Scientist: The target is a DUF6794 domain-containing protein from a Methylobacteriaceae bacterium, and the binder is a nanobody.

Target sequence: MMESEARFEIEELVEKLTPEDRKLLRDMSESELIQLHLGYGMWLRNQFRRGELPHLFKSCSARIRSEDRSFDAISTVAIREIWLHIRAAR

Starting nanobody: QVQLQESGGGLVQAGGSLRLSCAASGNSISRSFMGWYRQAPGKEREFVAAINGRGSTNYADSVKGRFTISRDNAKNTVYLQMNSLKPEDTAVYYCASILGGYWGQGTQVTVSS

The predicted pose of the binder on its target:
């Protein structure tokens, strides 16, 4: 279960997206999410490095099951959580 | 389908300025999440600047205060104004649709001392 602070940060991120961008994410399969690594993933990593989205950062860091605590690994988890949120919303 | 074409690159002396343009065709980018990225020889591509659908902007620390991203919806074009250029800014600059996965071919920026 995602913490309420992290969920709020995801909601803020999604609020800044257009309906078209939300649809692009919603229509992606889980296996396609890697395609976001160089675009959206790099942008998210910049936000994390700047101390933006601190609750999402901590929540995603805690969900990693490997020793890899890099921003790449954290942003991969974050992209999936954002994607799950959008697919669950109406 | 979106096609992105960068322009405005070139050779400039350190301290100088350039304005890059990213013209989109095939679909509107007027409210799209758009970004500029760059890649120097032998280095990984890196984030430079982004503008979201609501017009909010973000920058890499290395360019903050010197570069400005903007969008002209009437021209379906995103810009990167680059001031106080340094030799370290030398790279191929790419425009991207951050969520759509579309990238331009890139434009070379070379900053000489």
């Amino acid at each position: 279960m995602m913490e309420s602070e992290a969920r709020f940060e995801i909601e803020e991120l999604v609020e800044k997206l257009t309906p078209e961008d939300r649809k692009l994410l919603r229509d992606m399969s889980e296996s396609e999410l890697i395609q976001l690594h160089l675009g959206y993933g790099m942008w998210l990593r910049n936000q994390f490095r700047r101390g933006e989205l601190p609750h999402l950062f901590k929540s995603c860091s805690a969900r990693i099951r490997s020793e890899d605590r890099s921003f790449d690994a954290i942003s991969t988890v974050a992209i999936r959580e954002i994607w799950l949120h959008i697919r669950a919303a109406r | 389908q979106v096609q992105l074409q960068e322009s405005g690159g070139g050779l400039v002396q350190a301290g100088g300025s350039l304005r890059l343009s990213c013209a989109a065709s095939g679909n509107s980018i007027s409210r799209s999440f758009m970004g500029w990225y760059r890649q120097a020889p032998g280095k990984e591509r890196e984030f430079v600047a982004a503008i979201n659908g609501r017009g909010s902007t973000n920058y890499a620390d290395s360019v903050k205060g010197r570069f400005t991203i903007s969008r002209d919806n009437a021209k379906n074009t995103v810009y990167l104004q680059m001031n106080s250029l340094k030799p370290e800014d030398t790279a191929v600059y790419y425009c991207a649709s951050i969520l759509g996965g579309y990238w331009g071919q890139g434009t070379q920026v070379t900053v000489s001392s």

With residues numbered sequentially along each chain, rather than by an antibody scheme, how does the starting design sit?

Colleague: It uses both its CDR loops and its framework against a mostly helical site. In CDR1, Phe33 rests on the target's Tyr40 and Trp43. In CDR3, Ile98 lies against target Gly39 and Tyr40, and Leu99 nestles among Leu17, Asp21, Leu25 and Tyr40. From CDR2, Arg54 hydrogen-bonds to the target's Glu15 backbone, and Asn58 to Trp43. Framework residues Tyr37 and Phe47 together cover target Gly39, Met42, Trp43 and Asn46, while Asp61 forms a salt bridge with target Arg50.

This design is our initial reference. All the structures and effects on binding here are computed, not measured.

Scientist: What happens with Ala50 to Ile, in the binder's CDR2?

Colleague: That mutant is expected to be a much weaker binder. Ala50 only grazes the target's Trp43, and with Ile the nanobody cannot be placed reliably. There may be too little room for a branched side chain.

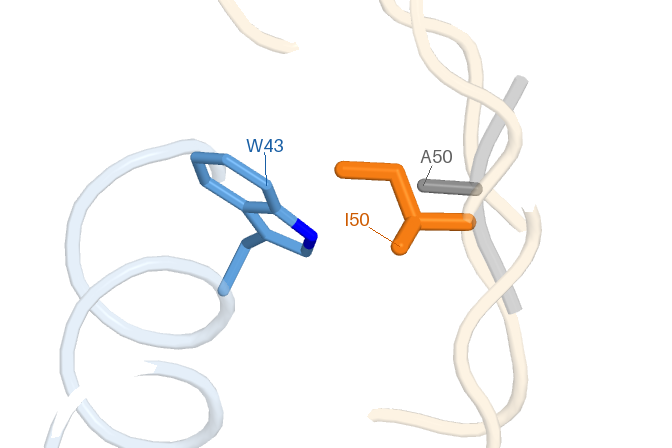
Ala50 to Ile beside target Trp43, with the old side chain gray, the new one orange and the target blue. In every panel, a dashed line is a polar contact in that particular model; the discussion ignores those that don't recur across predictions.

Scientist: And Gly53 to Arg, in the same loop?

Colleague: It comes out far behind in the prediction. Gly53 lightly brushes target Lys16 and Thr18, and the mutant has no dependable pose. A positive side chain so near Lys16 could be repelled.

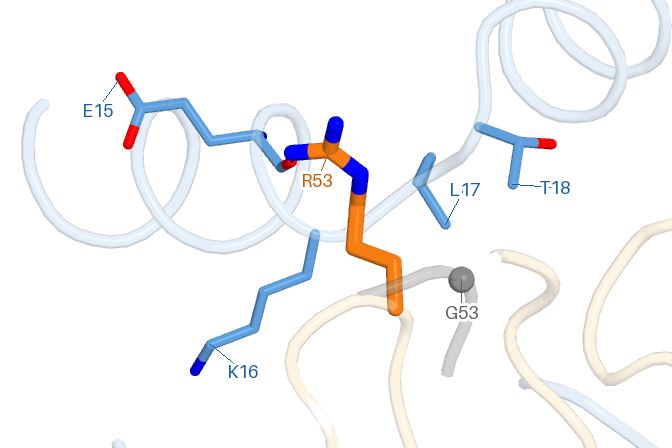
Gly53 to Arg, with target Glu15, Lys16, Leu17 and Thr18.

Scientist: How about Tyr59 to Ile, further along CDR2?

Colleague: The prediction is essentially unchanged, so the reference stays. Tyr59 hydrogen-bonds to target Asn46 through its backbone, whereas Ile just skims Arg50. The tyrosine ring itself seems to contribute little.

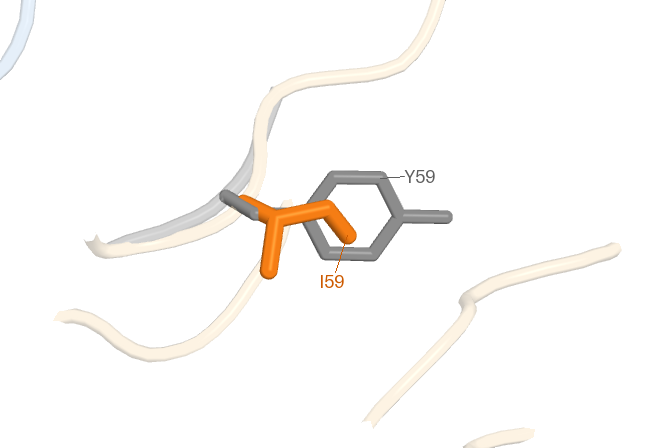
Tyr59 to Ile, with no target residue near enough to be drawn.

Scientist: What does Gly100 to Trp do in CDR3?

Colleague: The swap is computed to be unfavorable. Glycine scarcely reaches target Leu24, while Trp hydrogen-bonds to Asp21 and lies against it and Leu24, Leu25, Met28 and Leu36. But the nanobody shifts. Its Asn52 and Gly53 engage target Lys16, and its Tyr59 backbone bonds to Arg50, while its Tyr37 lets go of Gly39 and its Asn58 stops packing against Trp43. Those losses may outweigh the added contacts.

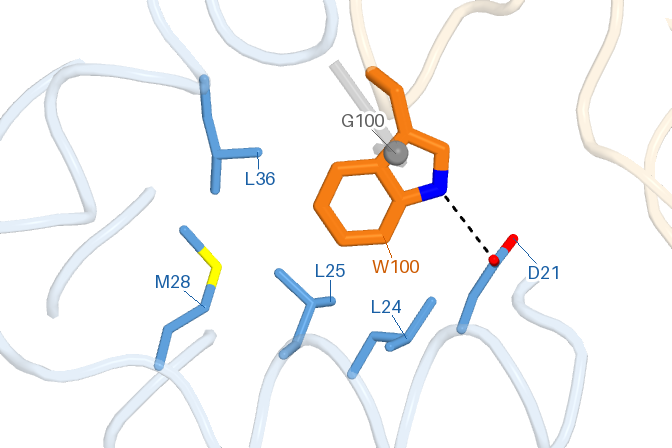
Gly100 to Trp, with target Asp21, Leu24, Leu25, Met28 and Leu36.

Scientist: Suppose CDR2 takes Ala50 to Gln and Gly53 to Glu together?

Colleague: By the model, that mutant is far less likely to bind. The small originals sit just within reach of the target, Ala50 at Trp43 and Gly53 at Lys16 and Thr18, and no trustworthy arrangement emerges for their replacements. Crowding at position 50 would fit the Ile result too, though either swap could be responsible.

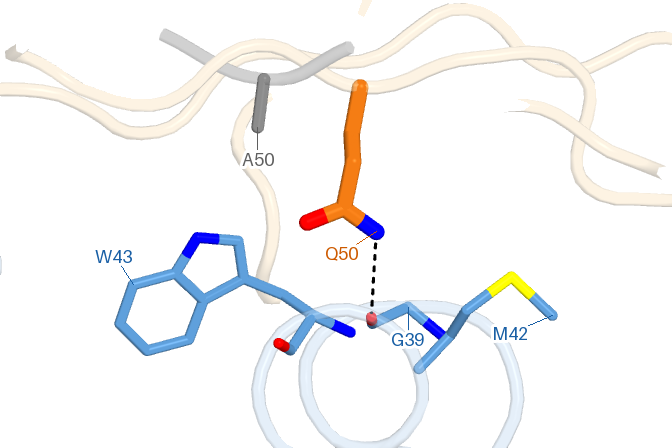
Ala50 to Gln, with target Gly39, Met42 and Trp43.

Scientist: What about Arg54 to Ser in CDR2, with Leu99 to Glu in CDR3?

Colleague: The pair comes out behind in the prediction, and its placement is uncertain. Ser may be too short to reach the target's Glu15 backbone as Arg does. Glu would bring a negative charge beside target Asp21 and the nonpolar residues that Leu99 covers.

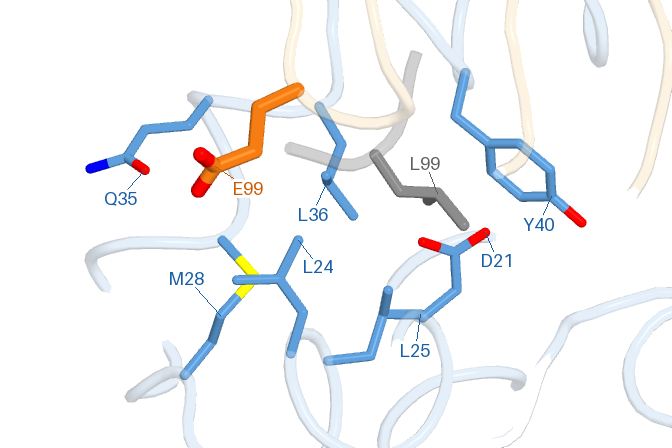
Leu99 to Glu, with target residues including Asp21, Leu25 and Tyr40.

Scientist: And the neighboring CDR3 swap, Ile98 to Phe?

Colleague: It is computed to be strongly unfavorable. Ile98 fits against target Gly39 and Tyr40, but Phe yields no convincing complex. Packing against a glycine means lying close to the backbone, which probably leaves little space for a ring.

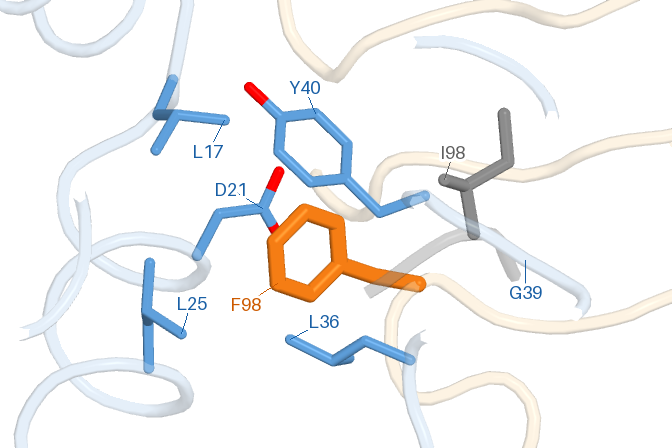
Ile98 to Phe, with target residues including Leu36, Gly39 and Tyr40.

Scientist: How does Arg54 to Lys fare alongside Leu99 to Ser?

Colleague: A much weaker binder is expected, with no reliable pose to inspect. Lys keeps the charge but may not reproduce the bond to target Glu15. Small, polar Ser would hardly replace leucine against target Leu17, Leu25 and Tyr40. The two effects can't be separated.

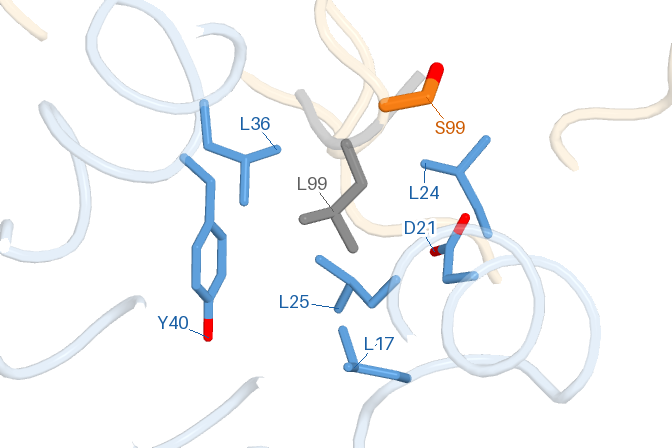
Leu99 to Ser, with target residues including Leu17, Asp21, Leu25 and Tyr40.

Scientist: What about Leu99 to Tyr on its own?

Colleague: That falls far behind in the prediction, and here position 99 alone is responsible. Leucine's fit between target Leu17, Asp21, Leu25 and Tyr40 gives way to an unresolved pose. I infer that this spot accommodates a compact aliphatic group better than a long, hydroxyl-tipped ring.

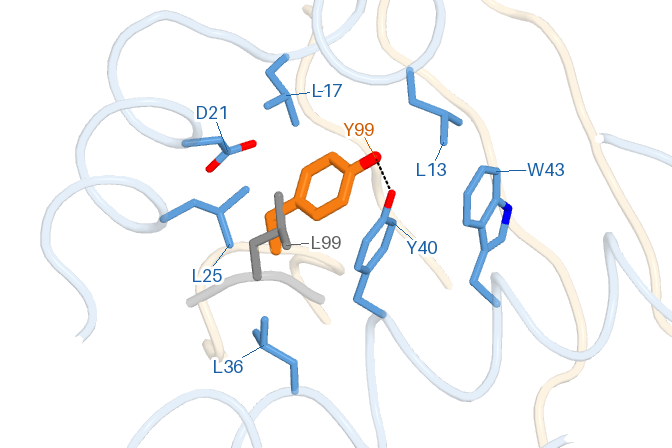
Leu99 to Tyr, with target residues including Leu17, Asp21, Leu25 and Tyr40.

Scientist: And Phe33 to Tyr in CDR1, combined with Leu99 to Ile?

Colleague: Binding is much less likely, by the model, which finds no settled placement. Both swaps are conservative, but one adds a hydroxyl to a ring lying on target Tyr40 and Trp43, and the other moves a branch point near Leu17 and Tyr40. Either might spoil a close fit.

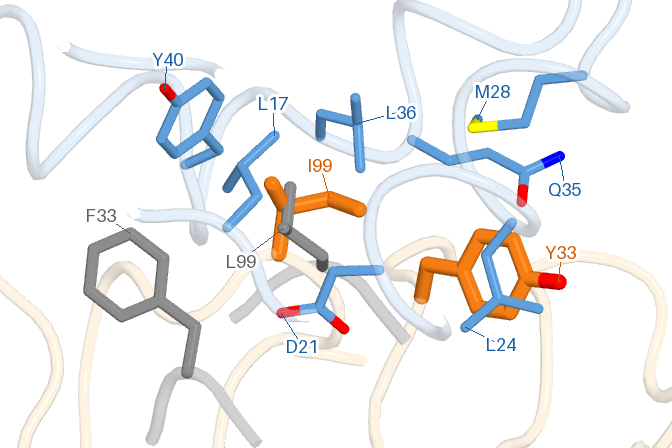
Leu99 to Ile and Phe33 to Tyr, with target residues including Leu17, Asp21 and Tyr40.

Scientist: What comes of Arg31 to Ser in CDR1, plus Leu99 to Asp?

Colleague: The combination is computed to be highly unfavorable. Arg31 makes only glancing contact with target Thr18 and Asp21, and the mutant's contacts can't be trusted. I suspect the trade of leucine's packing for an acid beside target Asp21, though losing Arg31 may also matter.

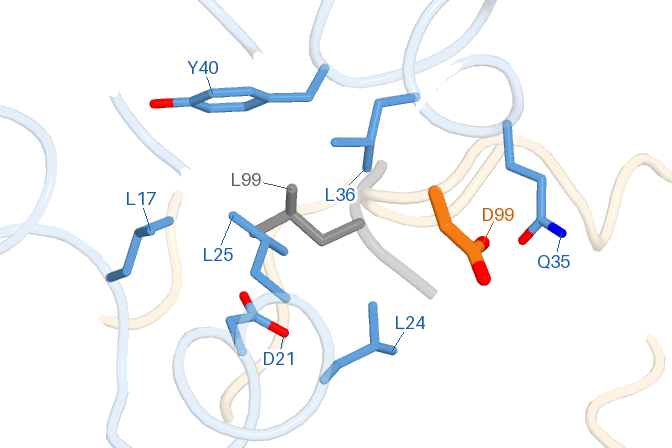
Leu99 to Asp, with target residues including Leu17, Asp21, Leu25 and Tyr40.

Scientist: How about Asn52 to Asp with Gly53 to Ile, both in CDR2?

Colleague: This mutant is expected to be a stronger binder, and it becomes the reference. Asn52 hardly meets target Lys16, whereas Asp lies against it and forms a salt bridge. Ile53 turns glycine's faint contact into packing with target Lys16 and Leu17. Elsewhere, binder Ile98 gains contact with Trp43, and binder Leu99 loses Leu25. Charge pairing and added nonpolar surface both plausibly help.

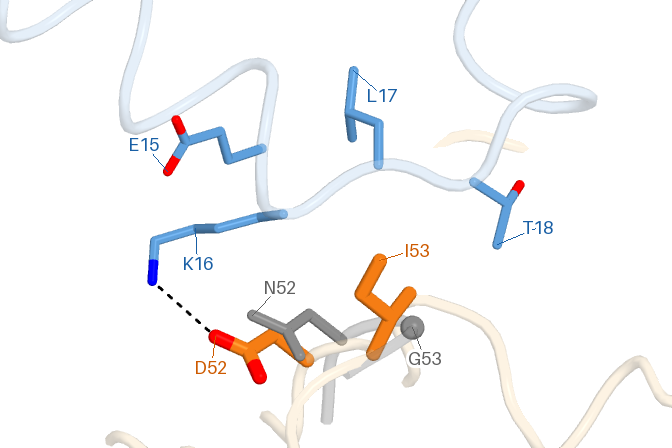
Gly53 to Ile and Asn52 to Asp, with target Glu15, Lys16, Leu17 and Thr18.

Scientist: From that reference, what does Phe33 to Ile do?

Colleague: The prediction puts it far behind. In the starting design the ring lies on target Tyr40 and Trp43, and with Ile there is no credible pose. A shorter, branched side chain probably can't supply the broad face that suits those aromatic neighbors.

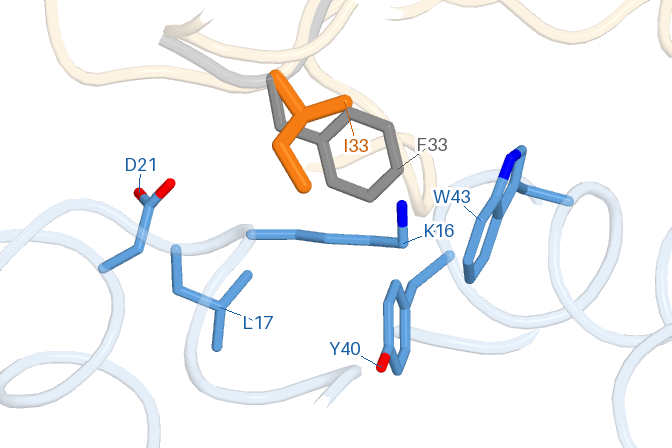
Phe33 to Ile, laid onto the earlier design's pose, with target Lys16, Leu17, Asp21, Tyr40 and Trp43.

Scientist: And Arg54 to Leu together with Leu99 to Ala?

Colleague: That mutant is far less likely to bind, by the model. In the current reference, Arg54 forms a salt bridge with target Glu15, while Leu there finds no lasting partner. Ala99 still meets target Asp21 but loses leucine's contacts with Leu17 and Tyr40. A charge pair and nonpolar packing vanish together, so either could explain the drop.

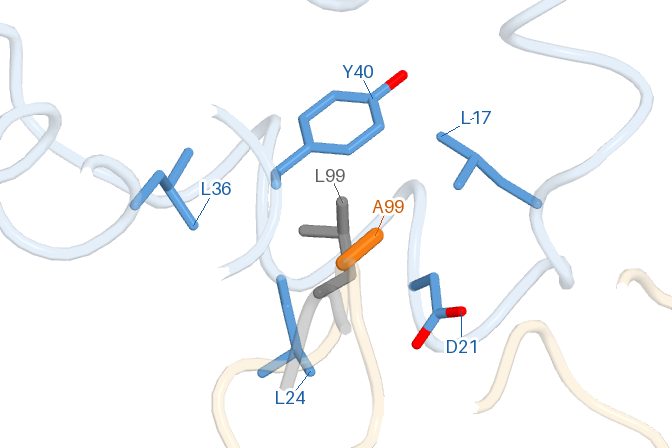
Leu99 to Ala, with target Leu17, Asp21, Leu24, Leu36 and Tyr40.

Scientist: What happens with Asp52 to Gln?

Colleague: It is computed to be very unfavorable. The salt bridge to target Lys16 disappears, leaving Gln only brushing Lys16 and Trp43. Binder Ile53 also loses its packing with Leu17, and binder Ile98 with Trp43. This single swap suggests that a short acid at position 52 both pairs with the lysine and helps seat the surrounding interface.

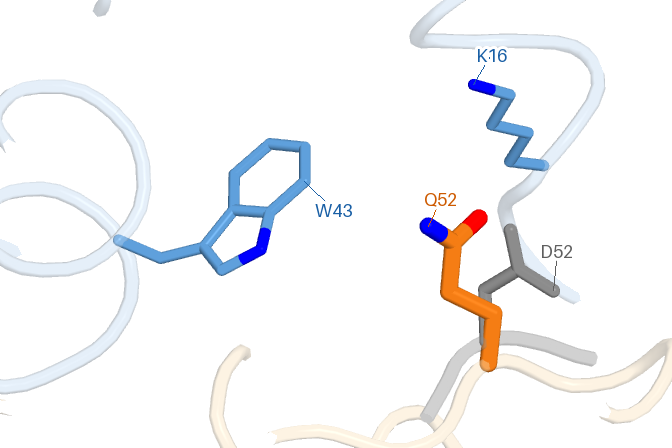
Asp52 to Gln, with target Lys16 and Trp43.

Scientist: What about Ser56 to Glu in CDR2, with Ile98 to Val in CDR3?

Colleague: The pair comes out ahead in the prediction, and both swaps join the reference. Ser56 has no consistent target contact, but Glu gives target Lys16 another salt bridge. Val98 keeps what Ile has at this stage: a backbone-to-backbone hydrogen bond with target Tyr40 and packing against Tyr40 and Trp43. Binder Phe33 loses its contact with Tyr40. The new charge pair is a plausible cause of the gain, but neither swap appears alone.

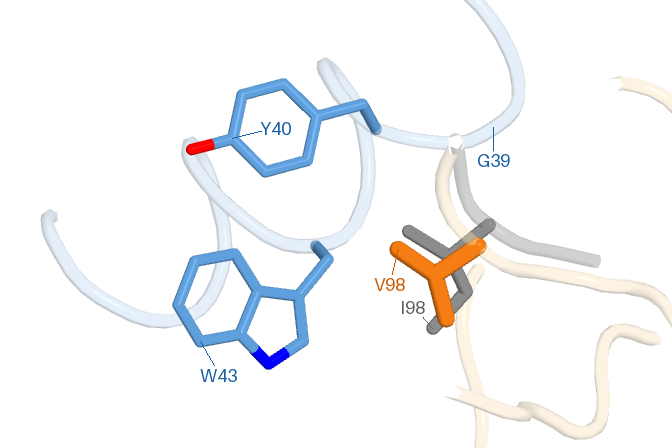
Ile98 to Val, with target Gly39, Tyr40 and Trp43.

Scientist: And Asn58 to Ser, in CDR2?

Colleague: The model makes this mutant more likely to bind, so it becomes the reference. Asn58 hydrogen-bonds to target Trp43 and Gln47, and Ser keeps only the Trp43 bond. Binder Phe33 gains packing against Leu17, while binder Leu99 loses contact with Leu36. These contacts don't clearly explain the improvement.

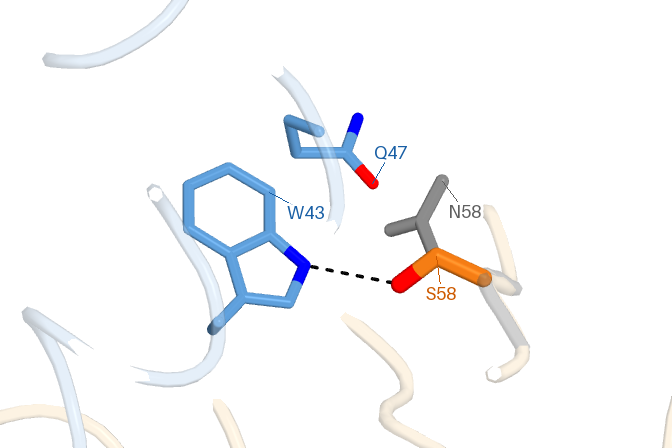
Asn58 to Ser, with target Trp43 and Gln47.

Scientist: Which design is best overall?

Colleague: It is that latest reference: QVQLQESGGGLVQAGGSLRLSCAASGNSISRSFMGWYRQAPGKEREFVAAIDIRGETSYADSVKGRFTISRDNAKNTVYLQMNSLKPEDTAVYYCASVLGGYWGQGTQVTVSS

It carries Asn52 to Asp, Gly53 to Ile, Ser56 to Glu, Asn58 to Ser and Ile98 to Val. It is expected to be a much stronger binder than the starting design, and its interface is predicted with confidence.

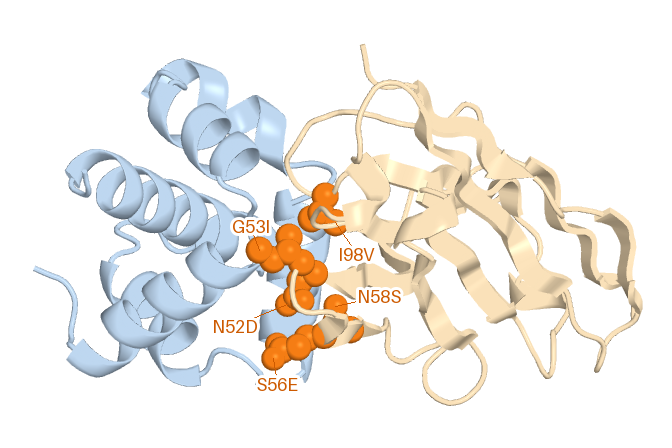
The whole final complex, with the target pale blue, the binder pale orange and the side chains that differ from the start as orange spheres.

Scientist: So what does this target want from a binder?

Colleague: The predictions favor complementary charges beside a closely fitted nonpolar core. In CDR2, that means acids at 52 and 56 around target Lys16, Ile53 against Lys16 and Leu17, Arg54 paired with Glu15, and a small hydrogen-bonding Ser58 at Trp43. Of these, Asp52 and Ser58 have support from single swaps.

In the core, they favor the binder's aromatic Phe33 against Trp43, a compact branched residue such as Val98 against Tyr40, and Leu99 among Leu17, Asp21 and Tyr40. Every mutant replacing Leu99 falls behind, although most carry another swap too. Framework Tyr37, Phe47 and Asp61 make the same contacts in the starting and final designs, but no swap tests them.

The predictions argue against extra bulk at binder positions 50 and 100, rings at 98 or 99, and arginine at 53 near the target's Lys16. They also caution against adding contacts at the price of shifting how the nanobody sits.